Interface swaps in a nanobody against a bacterial cysteine-rich domain-containing protein

Target, a bacterial cysteine-rich domain-containing protein: MRAHLFIPCLVEDCQPEAAEAVAEVLERLDVEVRHPAGQTCCGQLAYKTGDIKNARRLAARYLDVFAEPGPVVCPSGSCVKMVHTYPELFAPGEPEHARAVDLAARTFEFCAFVVGLPGWADIGARLDIRVCYHGSCQLQGLPGVDAPRELLRGVRGLTLLEAERPDRCCGFGGVFSLQFSAVSEALAEDKCREILALDPDVLVSAEPSCLMNISGRLARLGRPLPALHVAQVLAAGMRKETPSWK

Starting nanobody (both chains numbered sequentially): QVQLQESGGGLVQAGGSLRLSCAASEHYKYINAMGWFRQAPGKEREFVAAINYYIDSTYYADSVKGRFTISRDNAKRTQYLQMSSLKPEDTAVYYCAAVHIALNPPDEEEYDYWGQGTQVTVSS

Predicted structure:
């Protein structure tokens, strides 16, 4: 099987190790990985701010970038949801509409893609670590919303910790939040205190924007915590090597 | 391993209705596409209907469009094929199929898991 990597701009610019881990996990599961050139932006910000003209332009570019057949795998639920919205940007009679439907149908969130692959159950991943998992509101509504937890539970020796309200939003930090408010900051601080009370070794999420927002707030509180994508934990578990993240 | 069990087949008069069910094992939660295929005696197996859970889309063969409806119950991990306005030409063994990822849900080669089939017979 051959898969095309959809690497969100936030991951490329701020979390390149997450992108490397995505590729490594897929390759260890016998998925041939391609990284198409010309990836810029999925168009989520333009779409959410009502700039439909630029959302259409950005979507049309991604139709070209991912024109080759095969699954498209992305380590961000929010970017996947944006691609699933692409058919709405084009009228059914436009040539782009059929291409948008095709791309939406073959674009998958990383954890949901991996959890069903042959050989995952027998990979024998092991990592002795205390993980606090943050469930992103961006994964709600996608199939396999529990896939990140299932994957993490498959790593022997891993202690999985979650806050009491694991599905609460992280307070909308990240690339697409231009509407920050005092309420949003208070939610982020409450989330940070819940995480710290669990005394984890690392913060883990399947959503890069949540990792950036929460880790940035922890650092501002003087309590920095390593923040990793689920793929990074899986890759380390597959190597059976305890990396130095602290 | 996903295991599929069809039910609801049988004998019905032309113009009648049947509802087929396909129940999957506990591991079904990582299945994102399911379909129905049918095979009449002496013919190749053909596509009937499919649903892609990941983008919530449905697909129908032209011969059944408007008469058959595919649906699902996420809580029960069961899909249904509601067949109405049945014709003698709909007589076949109906197979439920499933796969983790389907890029082209009408294509039977996409599917990894298959039920044993249930007979539907439509009499004149």
């Amino acid at each position: 099987m051959r898969a095309h990597l959809f690497i969100p701009c936030l991951v490329e610019d701020c979390q390149p190790e997450a992108a490397e881990a995505v590729a490594e996990v897929l390759e260890r599961l016998d998925v041939e990985v391609r990284h198409p050139a010309g990836q810029t932006c999925c168009g989520q910000l333009a779409y959410k701010t009502g700039d439909i003209k630029n959302a259409r332009r950005l979507a049309a570019r991604y139709l070209d970038v991912f024109a080759e057949p095969g699954p498209v795998v992305c380590p961000s639920g929010s970017c996947v949801k944006m691609v699933h919205t692409y058919p709405e940007l084009f009228a059914p009679g436009e040539p782009e509409h059929a291409r948008a439907v095709d791309l939406a149908a073959r674009t998958f969130e990383f954890c949901a893609f991996v959890v069903g692959l042959p050989g995952w159950a027998d990979i024998g991943a092991r990592l002795d670590i205390r993980v606090c998992y943050h469930g992103s509101c961006q994964l709600q509504g996608l199939p396999g919303v529990d896939a990140p937890r299932e994957l993490l539970r498959g790593v022997r020796g891993l202690t999985l910790l979650e806050a009491e309200r694991p599905d609460r939003c992280c307070g909308f930090g990240g690339v697409f939040s231009l509407q920050f408010s005092a309420v949003s900051e208070a939610l982020a601080e409450d989330k940070c205190r819940e995480i710290l009370a669990l005394d984890p070794d690392v913060l883990v999420s399947a959503e890069p924007s949540c990792l950036m927002n929460i880790s940035g707030r922890l650092a501002r509180l003087g309590r920095p915590l390593p923040a990793l994508h689920v793929a990074q934990v899986l890759a380390a578990g597959m190597r059976k090597e305890t990396p130095s993240w602290k | 391993q996903v295991q599929l069990q069809e039910s609801g087949g049988g004998l019905v008069q032309a113009g009648g209705s049947l509802r087929l069910s396909c129940a999957a094992s506990e591991h079904y939660k990582y299945i994102n596409a399911m379909g129905w295929f049918r095979q009449a005696p002496g013919k190749e197996r053909e596509f009937v209907a499919a649903i892609n859970y990941y983008i919530d889309s449905t697909y129908y063969a032209d011969s059944v469009k408007g008469r058959f409806t595919i649906s699902r119950d996420n809580a029960k991990r069961t899909q249904y094929l509601q067949m109405s306005s049945l014709k003698p030409e709909d007589t076949a063994v109906y197979y439920c199929a499933a796969v983790h990822i389907a890029l082209n849900p009408p294509d039977e080669e996409e599917y990894d898991y298959w039920g044993q089939g249930t007979q539907v017979t439509v009499s004149s």

All structures and outcomes were computed predictions, assessed at the binding interface rather than measured.

(1) The Asn32→Val/Ile101→Phe mutant looked like a worse predicted binder than the starting design, which remained the incumbent. Binder Ile101 in CDR3 had packed against target Phe108 and Phe113, while Asn32 in CDR1 only grazed target Pro143. The mutant could not be placed reliably on the target. A rigid ring at 101 may have crowded the aromatic patch, but neither swap was tested alone.

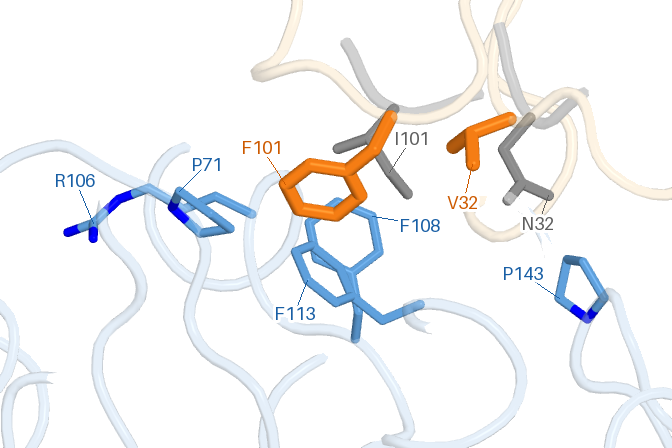
Asn32→Val/Ile101→Phe overlaid on the earlier pose, with old side chains gray, new ones orange and target residues, including Phe108, Phe113 and Pro143, blue. Only one of the repeated predictions is pictured each time, with dashes for its possible hydrogen bonds; the description keeps to bonds found in a majority of the models.

(2) The Ile55→Leu/Ile101→Val mutant, set against the incumbent, was predicted to bind more weakly. Binder Ile55 in CDR2 had rested on target His84, Ala104 and Ala105, and Ile101 on the target's phenylalanines. No dependable pose emerged. Both swaps preserved hydrophobicity, so branching at 55 or reach at 101 may have mattered.

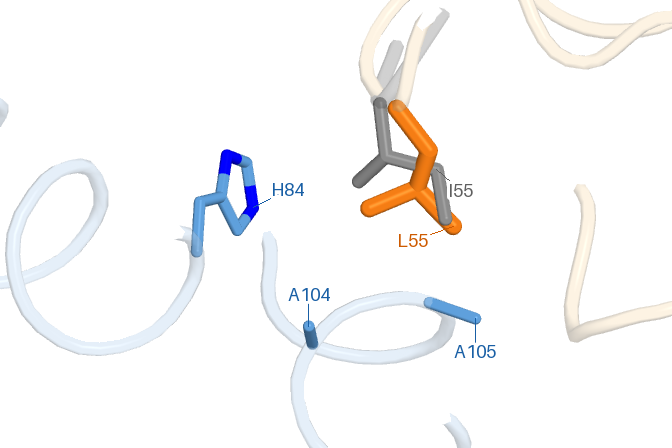
Ile55→Leu overlaid on the earlier pose, beside target His84, Ala104 and Ala105.

(3) Tyr54→Leu/Ile55→Leu, when placed in the incumbent, shifted predicted binding unfavorably. Binder Tyr54 had lain against target Val80, His84, Phe108 and Pro143 and hydrogen-bonded to the target's Glu109 backbone. Leucine offers neither a broad ring nor a hydroxyl, which might explain the mutant's uncertain placement, although Leu55 could also have contributed.

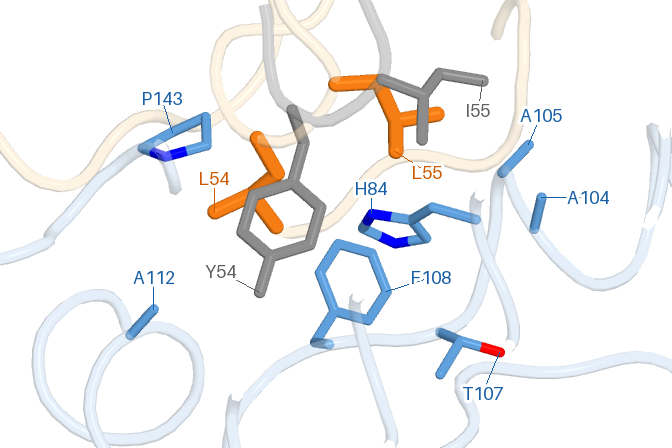
Tyr54→Leu/Ile55→Leu with target His84, Ala105, Phe108 and Pro143.

(4) The Asn52→Tyr/Tyr54→Arg mutant was modelled as a poorer binder than the incumbent. Binder Asn52 had lightly touched target Ala105. The swaps added bulk there and replaced the Tyr54 ring with a flexible, charged chain, probably a poor match for its largely nonpolar surroundings. The new contacts could not be established.

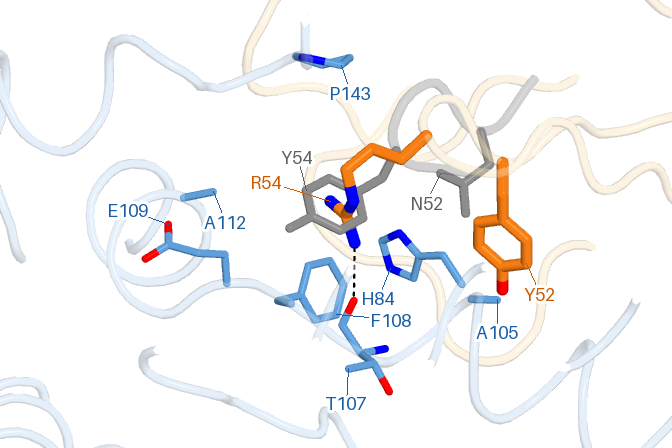
Asn52→Tyr/Tyr54→Arg with target His84, Ala105, Phe108 and Glu109.

(5) Compared with the incumbent, His100→Tyr/Ile101→Trp was a weaker predicted binder. Binder His100 had hydrogen-bonded to the backbone of target Ala112 and Phe113 and sat against Gly116 of the same helix. Larger rings at 100 and 101 may have prevented this close approach, and no trustworthy complex was obtained.

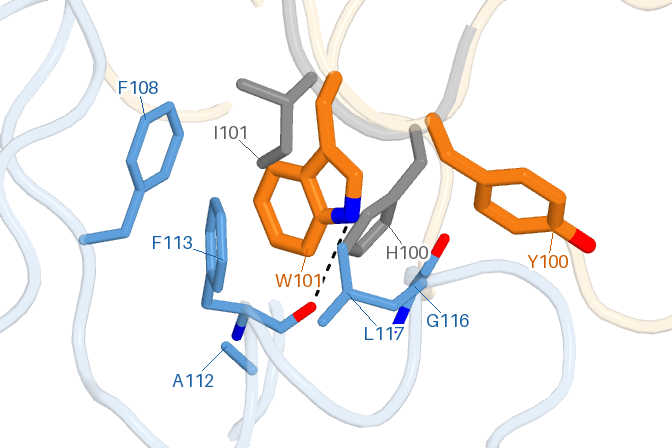
His100→Tyr/Ile101→Trp with target Phe108, Ala112, Phe113 and Gly116.

(6) Introducing Asn32→Gln/Asn104→Asp into the incumbent lowered predicted binding. Binder Asn32 had only brushed target Pro143, and Asn104 in CDR3 had no lasting partner. The swaps lengthened one side chain and made the other negative, leaving the pose undefined. The earlier contacts did not explain the loss.

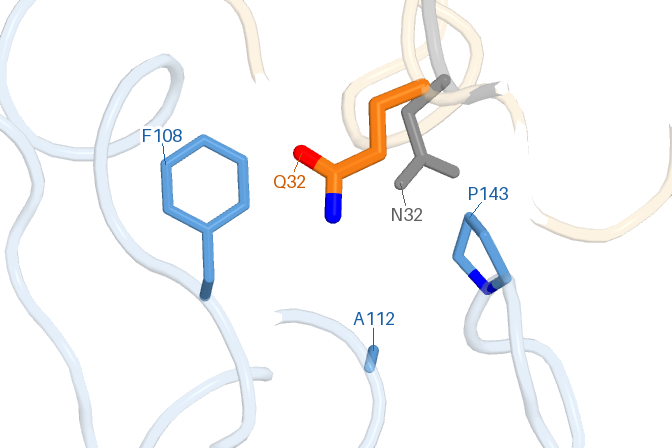
Asn32→Gln with target Phe108, Ala112 and Pro143.

(7) The Asn32→Leu/Met34→Val mutant looked like a far better predicted binder than the incumbent, and both swaps were carried forward. Binder Leu32 grazed target Pro143 as asparagine had, and binder position 34 made no steady contact before or after, so the contacts did not account for the gain. Residue 34 usually faces a nanobody's core, and the pair may have settled CDR1 into a more suitable shape.

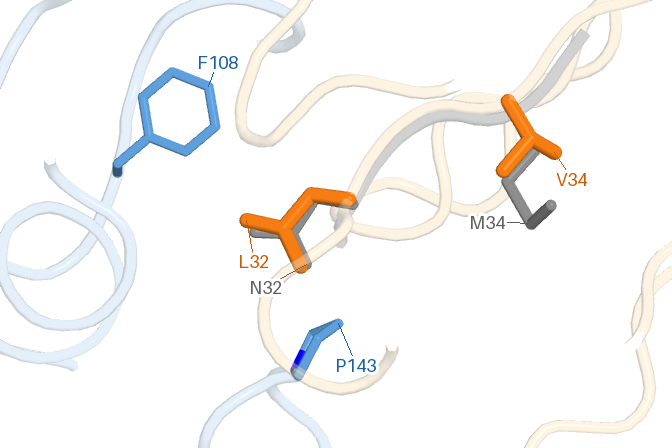
Asn32→Leu/Met34→Val with target Phe108 and Pro143.

(8) Set against the new incumbent, Tyr53→Ala/Tyr54→Leu was predicted to bind far more weakly. Binder Tyr53 had merely skimmed target Pro143, whereas its neighbor Tyr54 had packed against target His84, Phe108, Ala112 and Pro143 and bonded to the Glu109 backbone. The mutant had no reliable pose, with removal of the Tyr54 side chain the likelier cause.

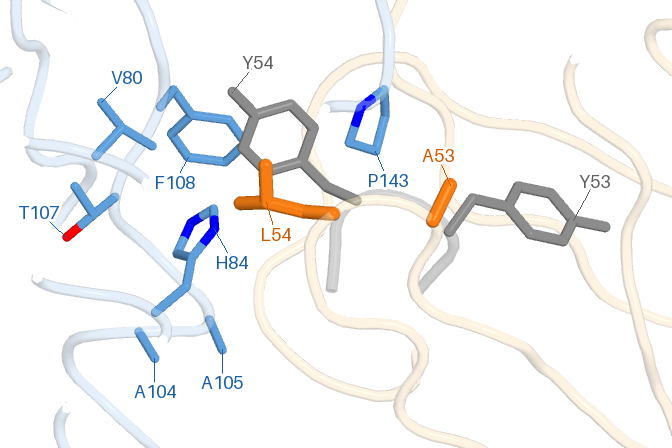
Tyr53→Ala/Tyr54→Leu with target Val80, His84, Phe108 and Pro143.

(9) Tyr53→Phe/Tyr59→Arg, placed in the incumbent, sharply reduced predicted binding. These CDR2 tyrosines had made only glancing contact with target Pro143 and Ala105, respectively, which did not explain why the mutant could not be positioned. The lost hydroxyl or added charge may have acted indirectly.

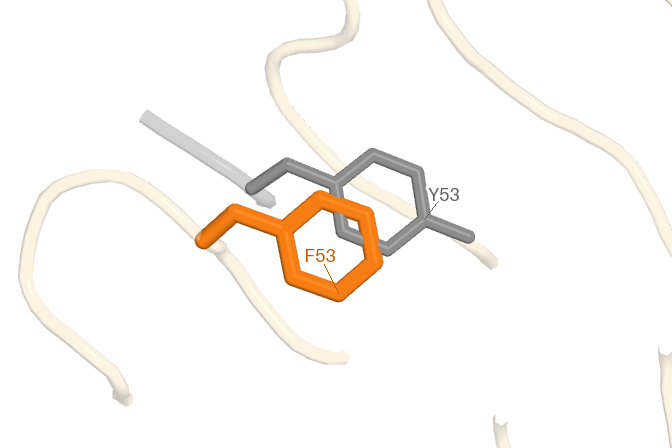
Tyr53→Phe, with no target residue near enough to be drawn.

(10) The Ile55→Tyr/His100→Met mutant appeared in the prediction to be a much worse binder than the incumbent. Binder His100 had bonded to the backbone of target Phe113, a role methionine is poorly equipped to fill. Tyrosine at binder position 55 may also have been too large for the site at target His84, Ala104 and Ala105. No credible pose was available to distinguish these possibilities.

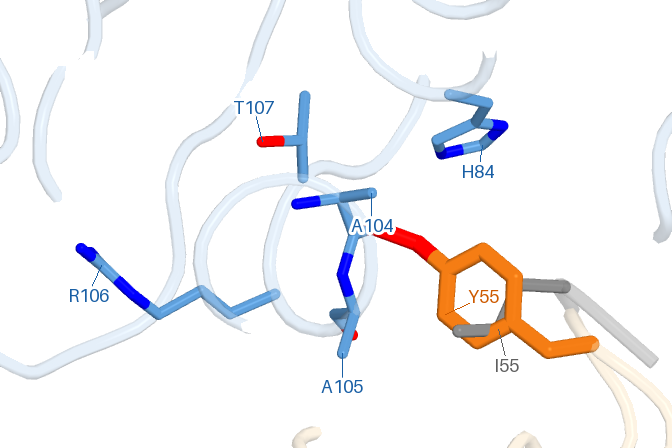
Ile55→Tyr with target His84, Ala104 and Ala105.

(11) Relative to the incumbent, Tyr53→Phe/Tyr54→Ala was a far weaker computed binder. Its placement was uncertain, but alanine could hardly reproduce binder Tyr54's packing or its bond to target Glu109. Phe53 had also been present in mutant 9, so it could not be assumed harmless.

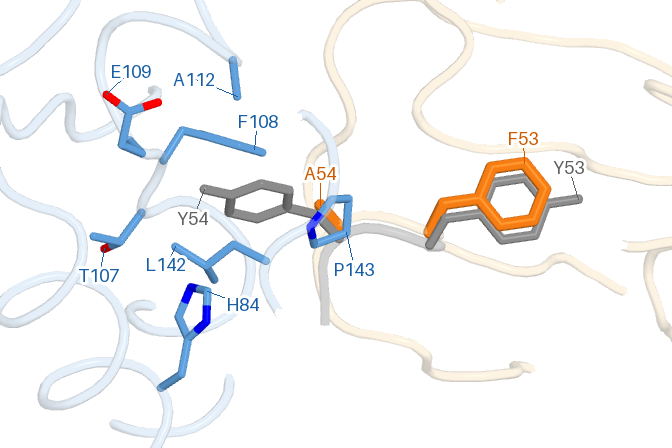
Tyr53→Phe/Tyr54→Ala overlaid on the earlier pose, beside target His84, Phe108, Glu109 and Pro143.

(12) Adding Tyr54→Phe/His100→Phe to the incumbent shifted predicted binding strongly for the worse. Both binder positions stayed aromatic but lost the polar groups that had bonded to the target backbone at Glu109 and Phe113. No well-defined complex resulted, suggesting that a ring alone was insufficient at one or both sites.

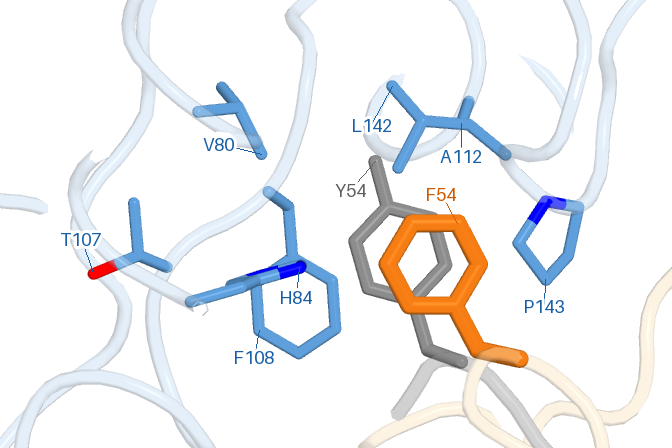
Tyr54→Phe overlaid on the earlier pose, beside target His84, Phe108 and Pro143.

(13) The Leu32→Asp/Leu103→Met mutant looked like a far poorer predicted binder than the incumbent. Binder Leu32 had lain near target Pro143, and Leu103 in CDR3 against target Gly70, Pro71 and Arg106. The new contacts were unresolved. Placing a carboxylate beside a nonpolar surface may have been costly, though methionine's effect was not separable.

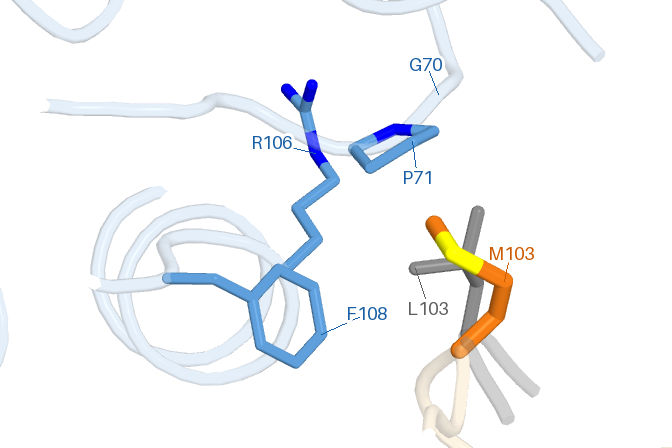
Leu103→Met with target Gly70, Pro71 and Arg106.

(14) The Tyr30→His/Tyr53→Leu mutant, set against the incumbent, was a stronger predicted binder and replaced it. Binder His30 in CDR1 kept tyrosine's packing with target Val115 and Gly116 and its hydrogen bond to target Glu150, and also packed against that glutamate. Binder Leu53, like its predecessor, only brushed target Pro143. The compact imidazole may have fitted better beside the carboxylate, but the gain belonged to the pair.

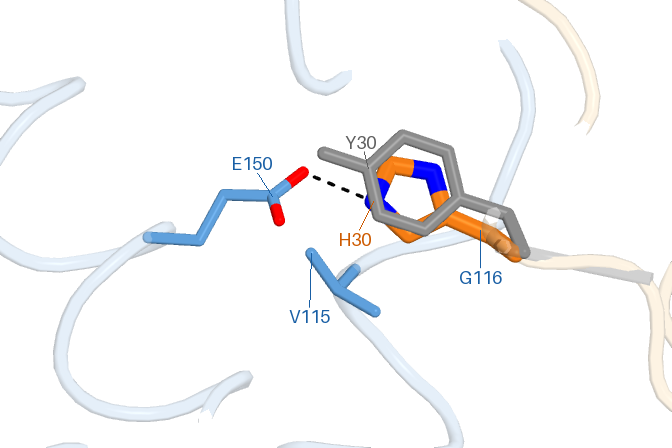
Tyr30→His with target Val115, Gly116 and Glu150.

(15) Asn52→Phe/Leu53→Met, when placed in this incumbent, greatly weakened predicted binding. Binder Asn52 had by then formed a hydrogen bond to the backbone of target Ala105, while binder Leu53 remained peripheral. Phenylalanine adds bulk and its side chain cannot make that bond, a plausible reason why no secure pose was found.

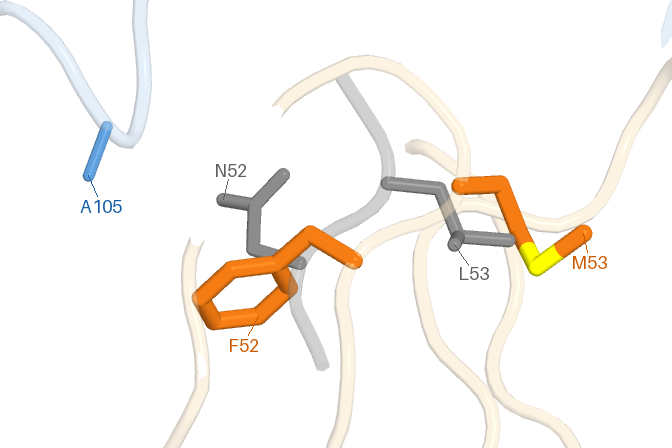
Asn52→Phe/Leu53→Met overlaid on the earlier pose, beside target Ala105.

(16) The Asp56→Asn/Leu103→Ser mutant was modelled as a much worse binder than the incumbent. Binder Asp56 had no persistent target contact, whereas binder Leu103 had covered target Gly70, Pro71 and Arg106. Without a dependable pose, it was unclear whether the lost charge, the smaller side chain or their combination was responsible.

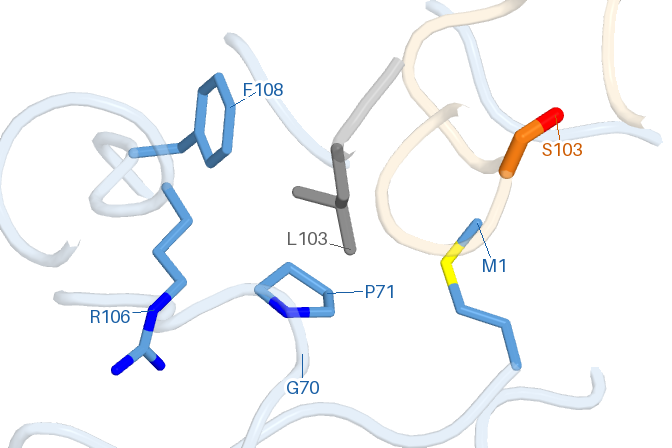
Leu103→Ser overlaid on the earlier pose, beside target Gly70, Pro71 and Arg106.

(17) Compared with the incumbent, Leu103→Ser/Pro105→Val was predicted to bind more strongly, and both swaps were kept. Binder Ser103 still packed against target Gly70, Pro71 and Arg106, and binder Val105, like proline, made no steady contact. Nearby, binder His100 gained a hydrogen bond to the backbone of target Gly116, and binder Ile101 reached target Pro71. Removing proline may have let CDR3 seat more closely. Since mutant 16 also carried Ser103, serine alone did not appear to decide either outcome.

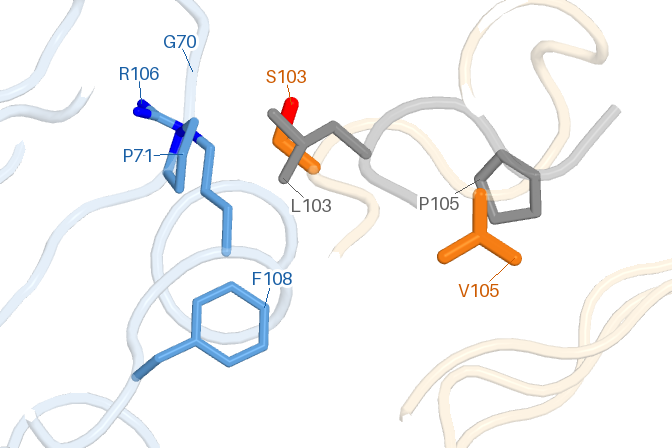
Leu103→Ser/Pro105→Val with target Gly70, Pro71, Arg106 and Phe108.

The best design, Tyr30→His/Asn32→Leu/Met34→Val/Tyr53→Leu/Leu103→Ser/Pro105→Val, had a confidently modelled interface and was predicted to bind far better than the start.

Final sequence: QVQLQESGGGLVQAGGSLRLSCAASEHYKHILAVGWFRQAPGKEREFVAAINLYIDSTYYADSVKGRFTISRDNAKRTQYLQMSSLKPEDTAVYYCAAVHIASNVPDEEEYDYWGQGTQVTVSS

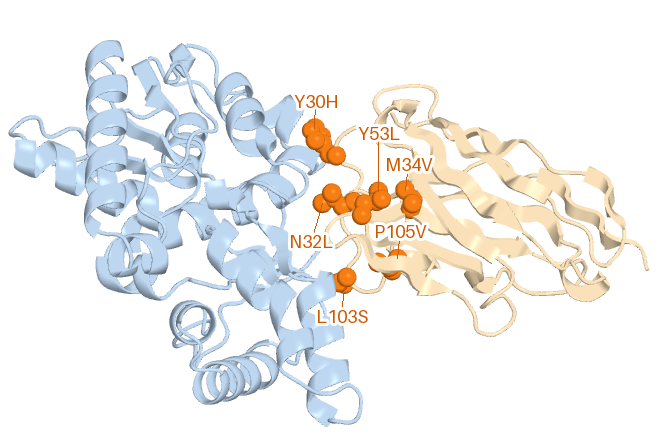
The final complex, with the target pale blue, the binder pale orange and side chains differing from the start as orange spheres.

Overall, the predictions favored close packing combined with hydrogen bonds to the target backbone. In CDR2, this meant Tyr54, with its ring against target His84, Phe108, Leu142 and Pro143 and a bond to Glu109; branched Ile55 on target His84, Ala104 and Ala105; and small, polar Asn52 bonded to target Ala105. In CDR3, it meant His100 bonded along target Ala112, Phe113 and Gly116, and aliphatic Ile101 on target Pro71, Phe108 and Phe113. Serine sufficed at binder position 103 alongside Val105. In CDR1, positive Lys29 formed a salt bridge and His30 a hydrogen bond with target Glu150, while nonpolar Leu32, introduced with Val34, came to rest on target Phe108.

The predictions disfavored mutants that removed hydrogen-bonding groups at binder positions 52, 54 or 100, reshaped the isoleucines at 55 or 101, or put a negative charge at 32. Because every swap had a partner, these preferences at single positions remained inferences.